# Mutating a nanobody against a Sordariomycetes pheromone

The target is a pheromone from Sordariomycetes.

Target sequence: MAKLFAIILATVAAISGVQAQSCPGNARLCGSEIVNDYQCVERASLIFLTPVGNEPEDCIFPTNEFGEPQARGTACCAIGRCTPSGNSAICD

Starting nanobody, numbered sequentially along the chain: QVQLVESGGGLVQPGRSLRLSCAASGYDIRDFNTAWYRQAPGKQRELVASIFSDGSTGYADSVKGRFTISRDNGKNTVYLQMNSLKPEDTAVYYCNVGFGQYWGQGTQVTVSS

All structures and binding outcomes described here came from computational prediction rather than measurement.

## Variant 1: Asp54→Asn

Asp54→Asn, in the nanobody's CDR2, was predicted to bind worse than the starting design, which remained the running best. Asp54 had hydrogen-bonded through its backbone to target Gln70 and also bonded to the backbone of target Arg72. The variant could not be placed reliably on the target. Asparagine keeps the shape but drops the charge, so the carboxylate may have been the better partner for that backbone.

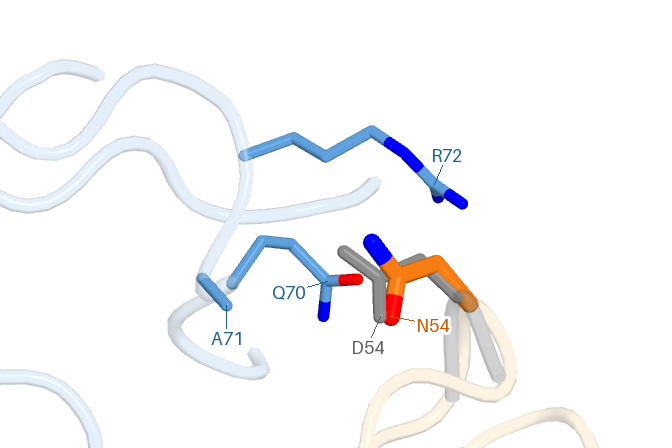
Asp54→Asn laid onto the earlier pose near target Gln70, Ala71 and Arg72, with the old side chain gray, the new one orange and target residues blue. In every panel, a dashed line is a polar contact in that particular model; some don't hold up in repeat predictions, and the text doesn't count them.

## Variant 2: Phe99→Leu

The calculation disfavored Phe99→Leu in CDR3, and it was dropped. The phenyl ring had rested against target Ser22, whereas the leucine variant had no dependable binding position. Leucine is also hydrophobic, so the ring's size or flat face probably mattered.

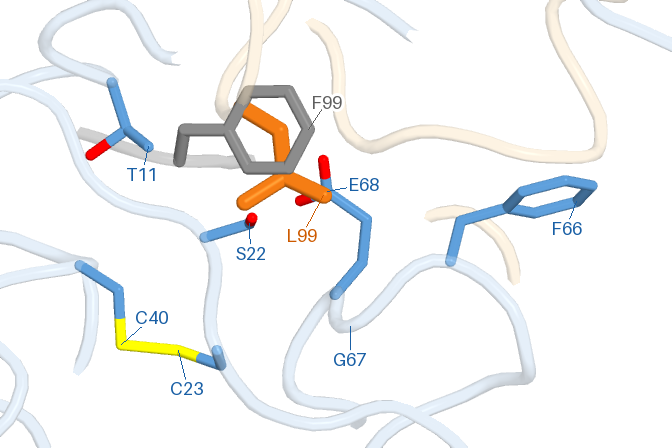
Phe99→Leu with target Thr11, Ser22, Cys23, Cys40, Phe66, Gly67 and Glu68.

## Variant 3: Gly58→Arg

Gly58→Arg in CDR2 gave a poorer predicted binder and was not kept. The glycine had only grazed Phe48, on the target's helix. With arginine the placement became uncertain, perhaps because a long side chain had little room beside that ring.

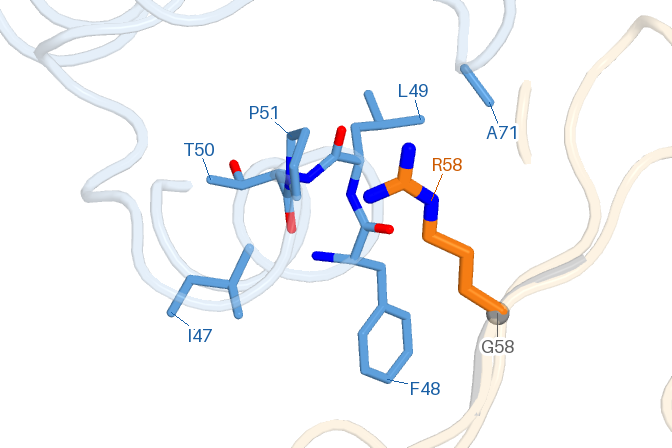
Gly58→Arg overlaid on the earlier pose, with target Ile47, Phe48, Leu49, Thr50, Pro51 and Ala71.

## Variant 4: Gln101→Glu

Gln101→Glu in CDR3 was predicted to be harmful and was set aside. Gln101 had lain against Ala20, in a target loop, and no trustworthy complex emerged with glutamate. Adding a negative charge to an already acidic target's surroundings may have been costly, although this contact alone did not explain the result.

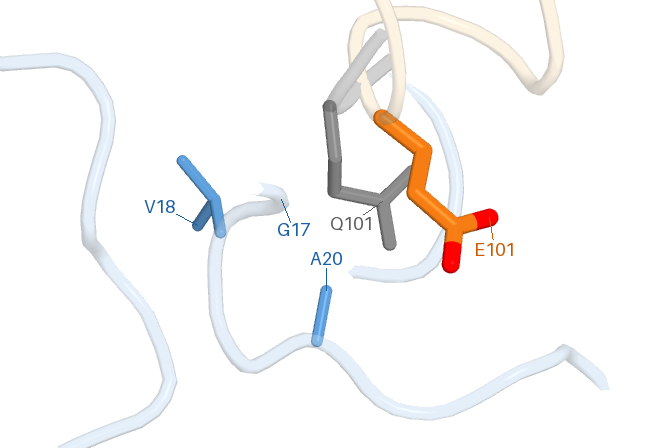
Gln101→Glu superimposed on the earlier pose, with target Gly17, Val18 and Ala20.

## Variant 5: Ser50→Ile

With Ser50→Ile in CDR2, the nanobody was predicted to bind more weakly, so serine stayed. It had sat against target Phe48, as had the nanobody's Leu47 and Phe52. Isoleucine might seem a natural partner for a phenyl ring, but the variant's position was unresolved. Its branched bulk may have crowded an occupied space.

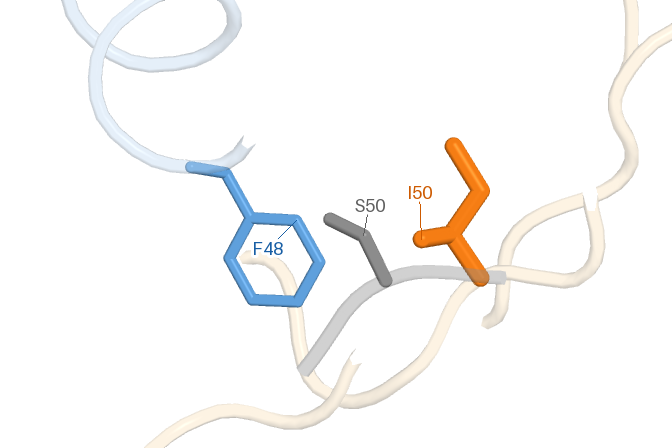
Ser50→Ile beside target Phe48.

## Variant 6: Tyr59→Pro

Tyr59→Pro, also in CDR2, was disfavored by the calculation and discarded. Tyr59 had made only marginal contact with target Phe48, so losing that contact hardly explained why the variant lacked a reliable pose. Proline restricts the backbone and removes its amide hydrogen, which could have distorted this strand of the nanobody.

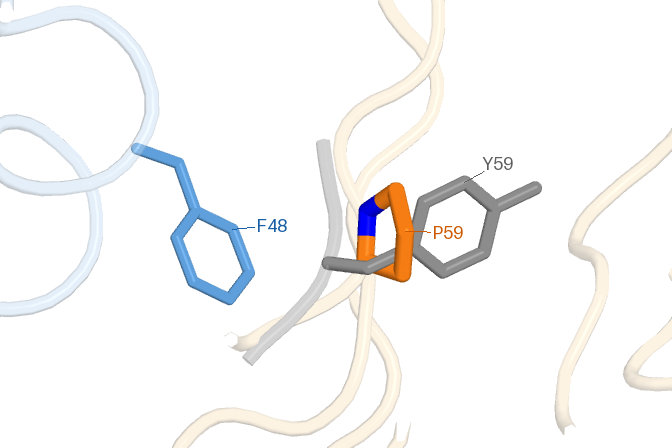
Tyr59→Pro laid onto the earlier pose beside target Phe48.

## Variant 7: Asp54→Glu

Asp54→Glu was a poorer predicted binder, leaving the running best unchanged. Aspartate's hydrogen bonds to target Gln70 and Arg72 gave way to an uncertain complex. Glutamate keeps the charge but reaches one carbon further. Taken with the asparagine result, this suggested that both charge and length mattered here.

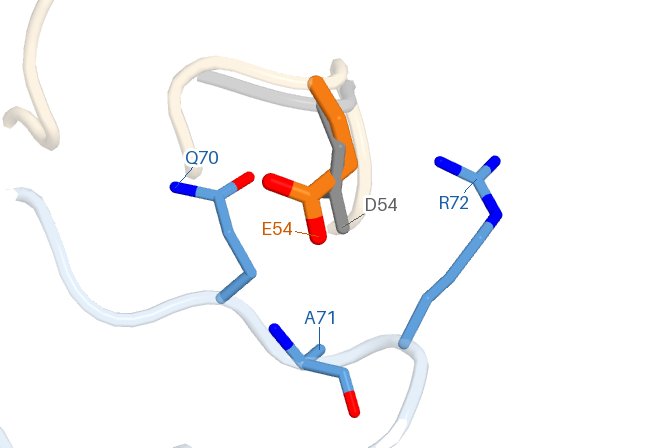
Asp54→Glu overlaid on the earlier pose, with target Gln70, Ala71 and Arg72.

## Variant 8: Gly58→Asn

Gly58→Asn was predicted to bind worse and was not carried forward. Glycine's faint contact with target Phe48 was again replaced by an ill-defined placement. Asparagine is neutral and much shorter than arginine, so even a modest side chain seemed hard to accommodate.

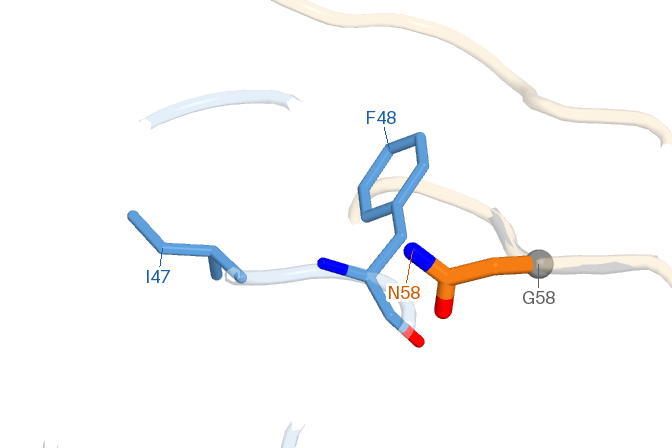
Gly58→Asn superimposed on the earlier pose, with target Ile47 and Phe48.

## Variant 9: Asn33→His

Asn33→His in CDR1 was predicted to bind far more tightly and became the running best. Asn33 had leaned on target Glu68, bonded to it through the nanobody backbone, and hydrogen-bonded to the backbone of target Pro69. His33 retained only the backbone bond to Glu68.

The pose also shifted: the nanobody's Phe99 gained contact with target Ser45, while its Asp54 lost the backbone bond to target Gln70. Since histidine added no contact of its own, the benefit probably came from reseating the nanobody as a whole.

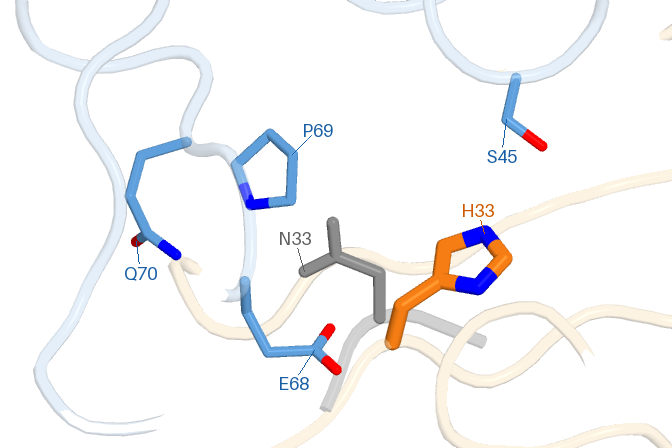
Asn33→His with target Ser45, Glu68, Pro69 and Gln70.

## Variant 10: Gly58→Met

Gly58→Met was predicted to bind far worse than the new running best and was dropped. Glycine still just brushed target Phe48, and the methionine variant could not be positioned with confidence. Charged, polar and hydrophobic replacements had now all fared poorly, pointing to a need for glycine's small size or backbone freedom.

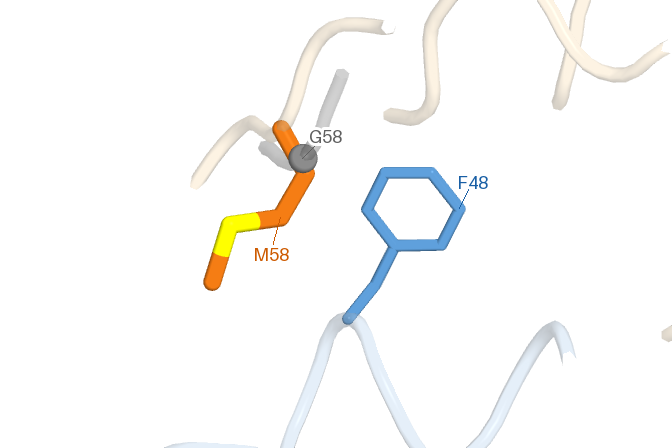
Gly58→Met beside target Phe48.

## Variant 11: Asp54→Arg

The calculation strongly disfavored Asp54→Arg, and aspartate was retained. In the running best, Asp54 lay against target Gln70 and hydrogen-bonded to the backbone of target Ala71 and Arg72. The arginine variant had no credible placement. A short carboxylate is well suited to accepting bonds from backbone amides, a role that a long, positive hydrogen-bond donor presumably could not fill.

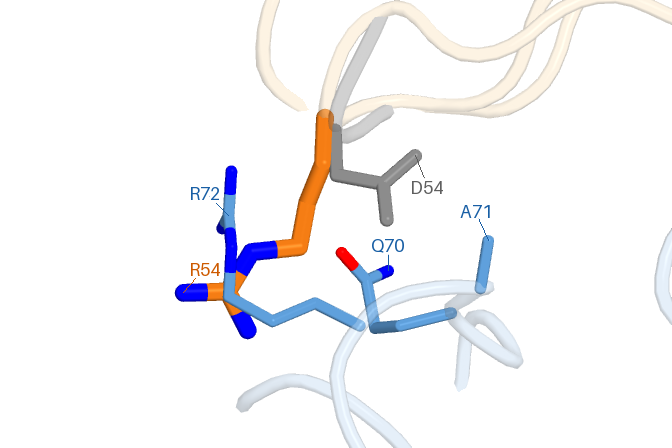
Asp54→Arg laid onto the earlier pose, with target Gln70, Ala71 and Arg72.

## Variant 12: Ser56→Tyr

Ser56→Tyr in CDR2 gave a better predicted binder, which took over as the running best. Serine had scarcely reached target Leu49 and Ala71, whereas tyrosine settled against both. Its ring apparently covered a nonpolar patch between the target's helix and loop that the small serine had left open.

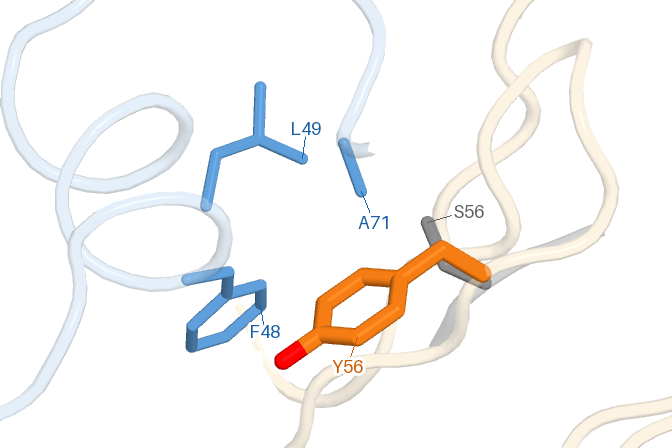
Ser56→Tyr with target Phe48, Leu49 and Ala71.

## Variant 13: Phe99→Ile

Phe99→Ile was predicted to be very harmful and was not kept. By this stage, Phe99 was nestled among target Val41, Ser45, Glu68 and Pro69. With isoleucine, the arrangement of the complex was uncertain. As with leucine earlier, a smaller aliphatic group seemed unable to stand in for the broad ring.

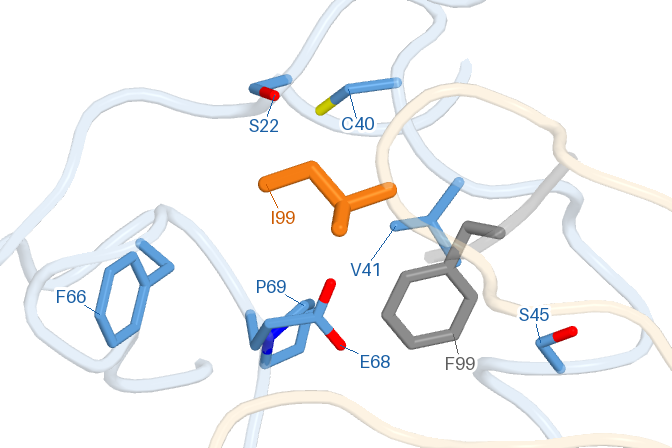
Phe99→Ile overlaid on the earlier pose, with target Ser22, Cys40, Val41, Ser45, Phe66, Glu68 and Pro69.

## Variant 14: Asp31→Phe

Asp31→Phe in CDR1 left predicted binding about the same, so the running best stood. Both residues hydrogen-bonded through their backbone to target Asn64 and rested on target Phe66. A backbone bond can survive a change of side chain, and putting a ring next to Phe66 brought no evident advantage.

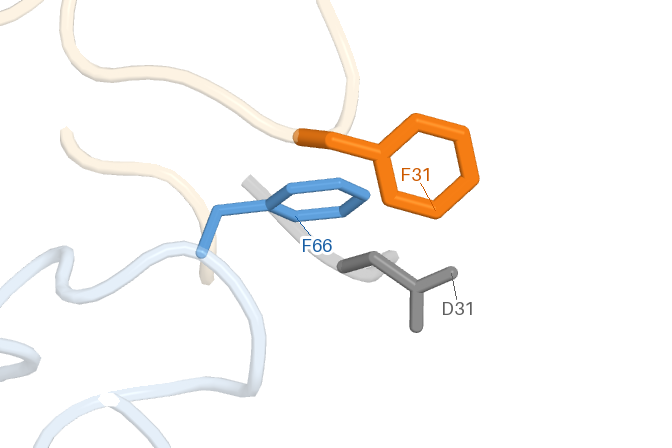
Asp31→Phe beside target Phe66.

## Variant 15: Tyr56→Leu

With Tyr56→Leu, the nanobody was predicted to bind much more weakly, and tyrosine stayed. Tyr56 had touched both Leu49 and Ala71 of the target, but leucine reached only Ala71. The nanobody's Asp54 also lost its contact with target Gln70. Together with the serine result, this suggested that the position needed enough reach to span the patch, and that hydrophobicity alone was insufficient.

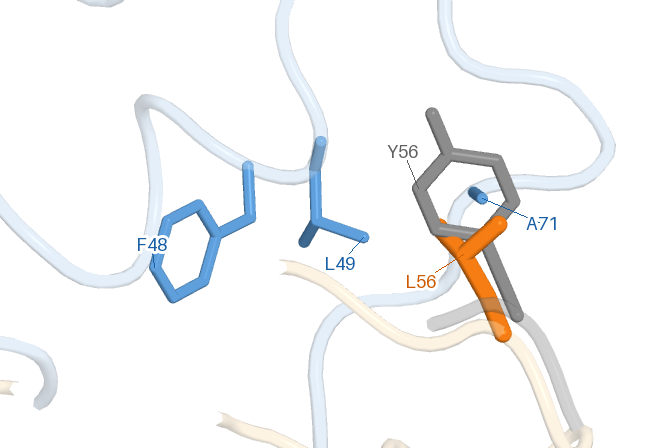
Tyr56→Leu with target Phe48, Leu49 and Ala71.

## Variant 16: Phe32→His

Phe32→His in CDR1 was strongly favored by the calculation and became the running best. Phenylalanine had lain against target Phe66 and Glu68. Histidine preserved both contacts and added a hydrogen bond to Glu68, probably because imidazole combines a flat face with a donor suited to a carboxylate. The gain came even though the nanobody's Asp31 lost contact with target Phe66 and its Gln101 lost a hydrogen bond to target Ser22.

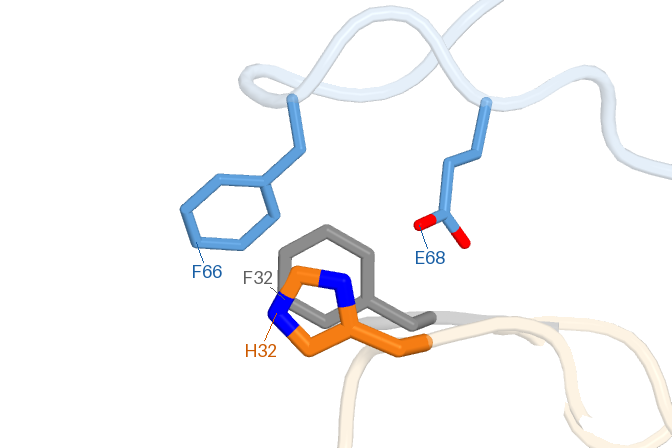
Phe32→His with target Phe66 and Glu68.

## Variant 17: Asp31→Asn

Asp31→Asn was predicted to make little difference and was not adopted. Aspartate and asparagine each made the same backbone hydrogen bond to target Asn64. As with phenylalanine, the position appeared to contribute mainly through its main chain.

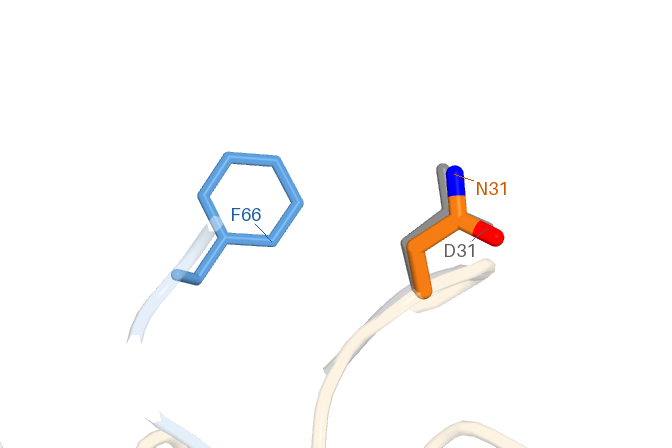
Asp31→Asn near target Phe66.

## The resulting design

The best design overall was variant 16, carrying Phe32→His + Asn33→His + Ser56→Tyr. It was a far better predicted binder than the starting nanobody, and its interface was modelled with confidence.

Final sequence: QVQLVESGGGLVQPGRSLRLSCAASGYDIRDHHTAWYRQAPGKQRELVASIFSDGYTGYADSVKGRFTISRDNGKNTVYLQMNSLKPEDTAVYYCNVGFGQYWGQGTQVTVSS

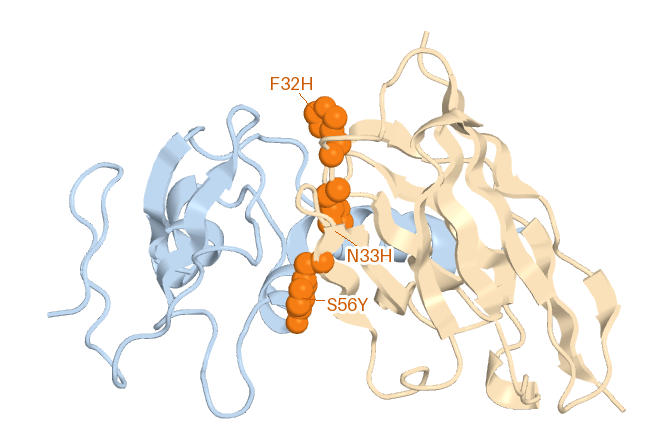
The whole final complex, with the target pale blue, the nanobody pale orange and side chains that differ from the start as orange spheres.

## What this target wants from a binder

Along the target's Asn64 to Arg72 stretch, the predictions favored well-placed polar groups. Binder position 32 did best with histidine, a ring that could lie against target Phe66 and hydrogen-bond to Glu68. Histidine was also preferred at 33, apparently for its effect on the pose. Position 54 called for aspartate against the backbone of target Ala71 and Arg72. The binder's Ser53, never varied, bonded to target Asn64 and Gln70, while position 31 bonded through its backbone and tolerated both substitutions.

Around the target's helix, the calculations favored aromatic rings with reach: tyrosine at 56 across target Leu49 and Ala71, and phenylalanine at 99 among target Val41, Ser45, Glu68 and Pro69. The binder's Leu47 and Phe52 also covered the helix, and its Tyr37 bonded to target Glu42, although these positions were untested. Near target Phe48, small residues were preferred, with serine at 50 and glycine at 58.

The predictions argued against adding bulk at 50 or 58, changing the charge or length of Asp54, and replacing the rings at 56 or 99 with aliphatic groups. Proline at 59 and glutamate at 101 were also disfavored, though both were tried only in the starting design.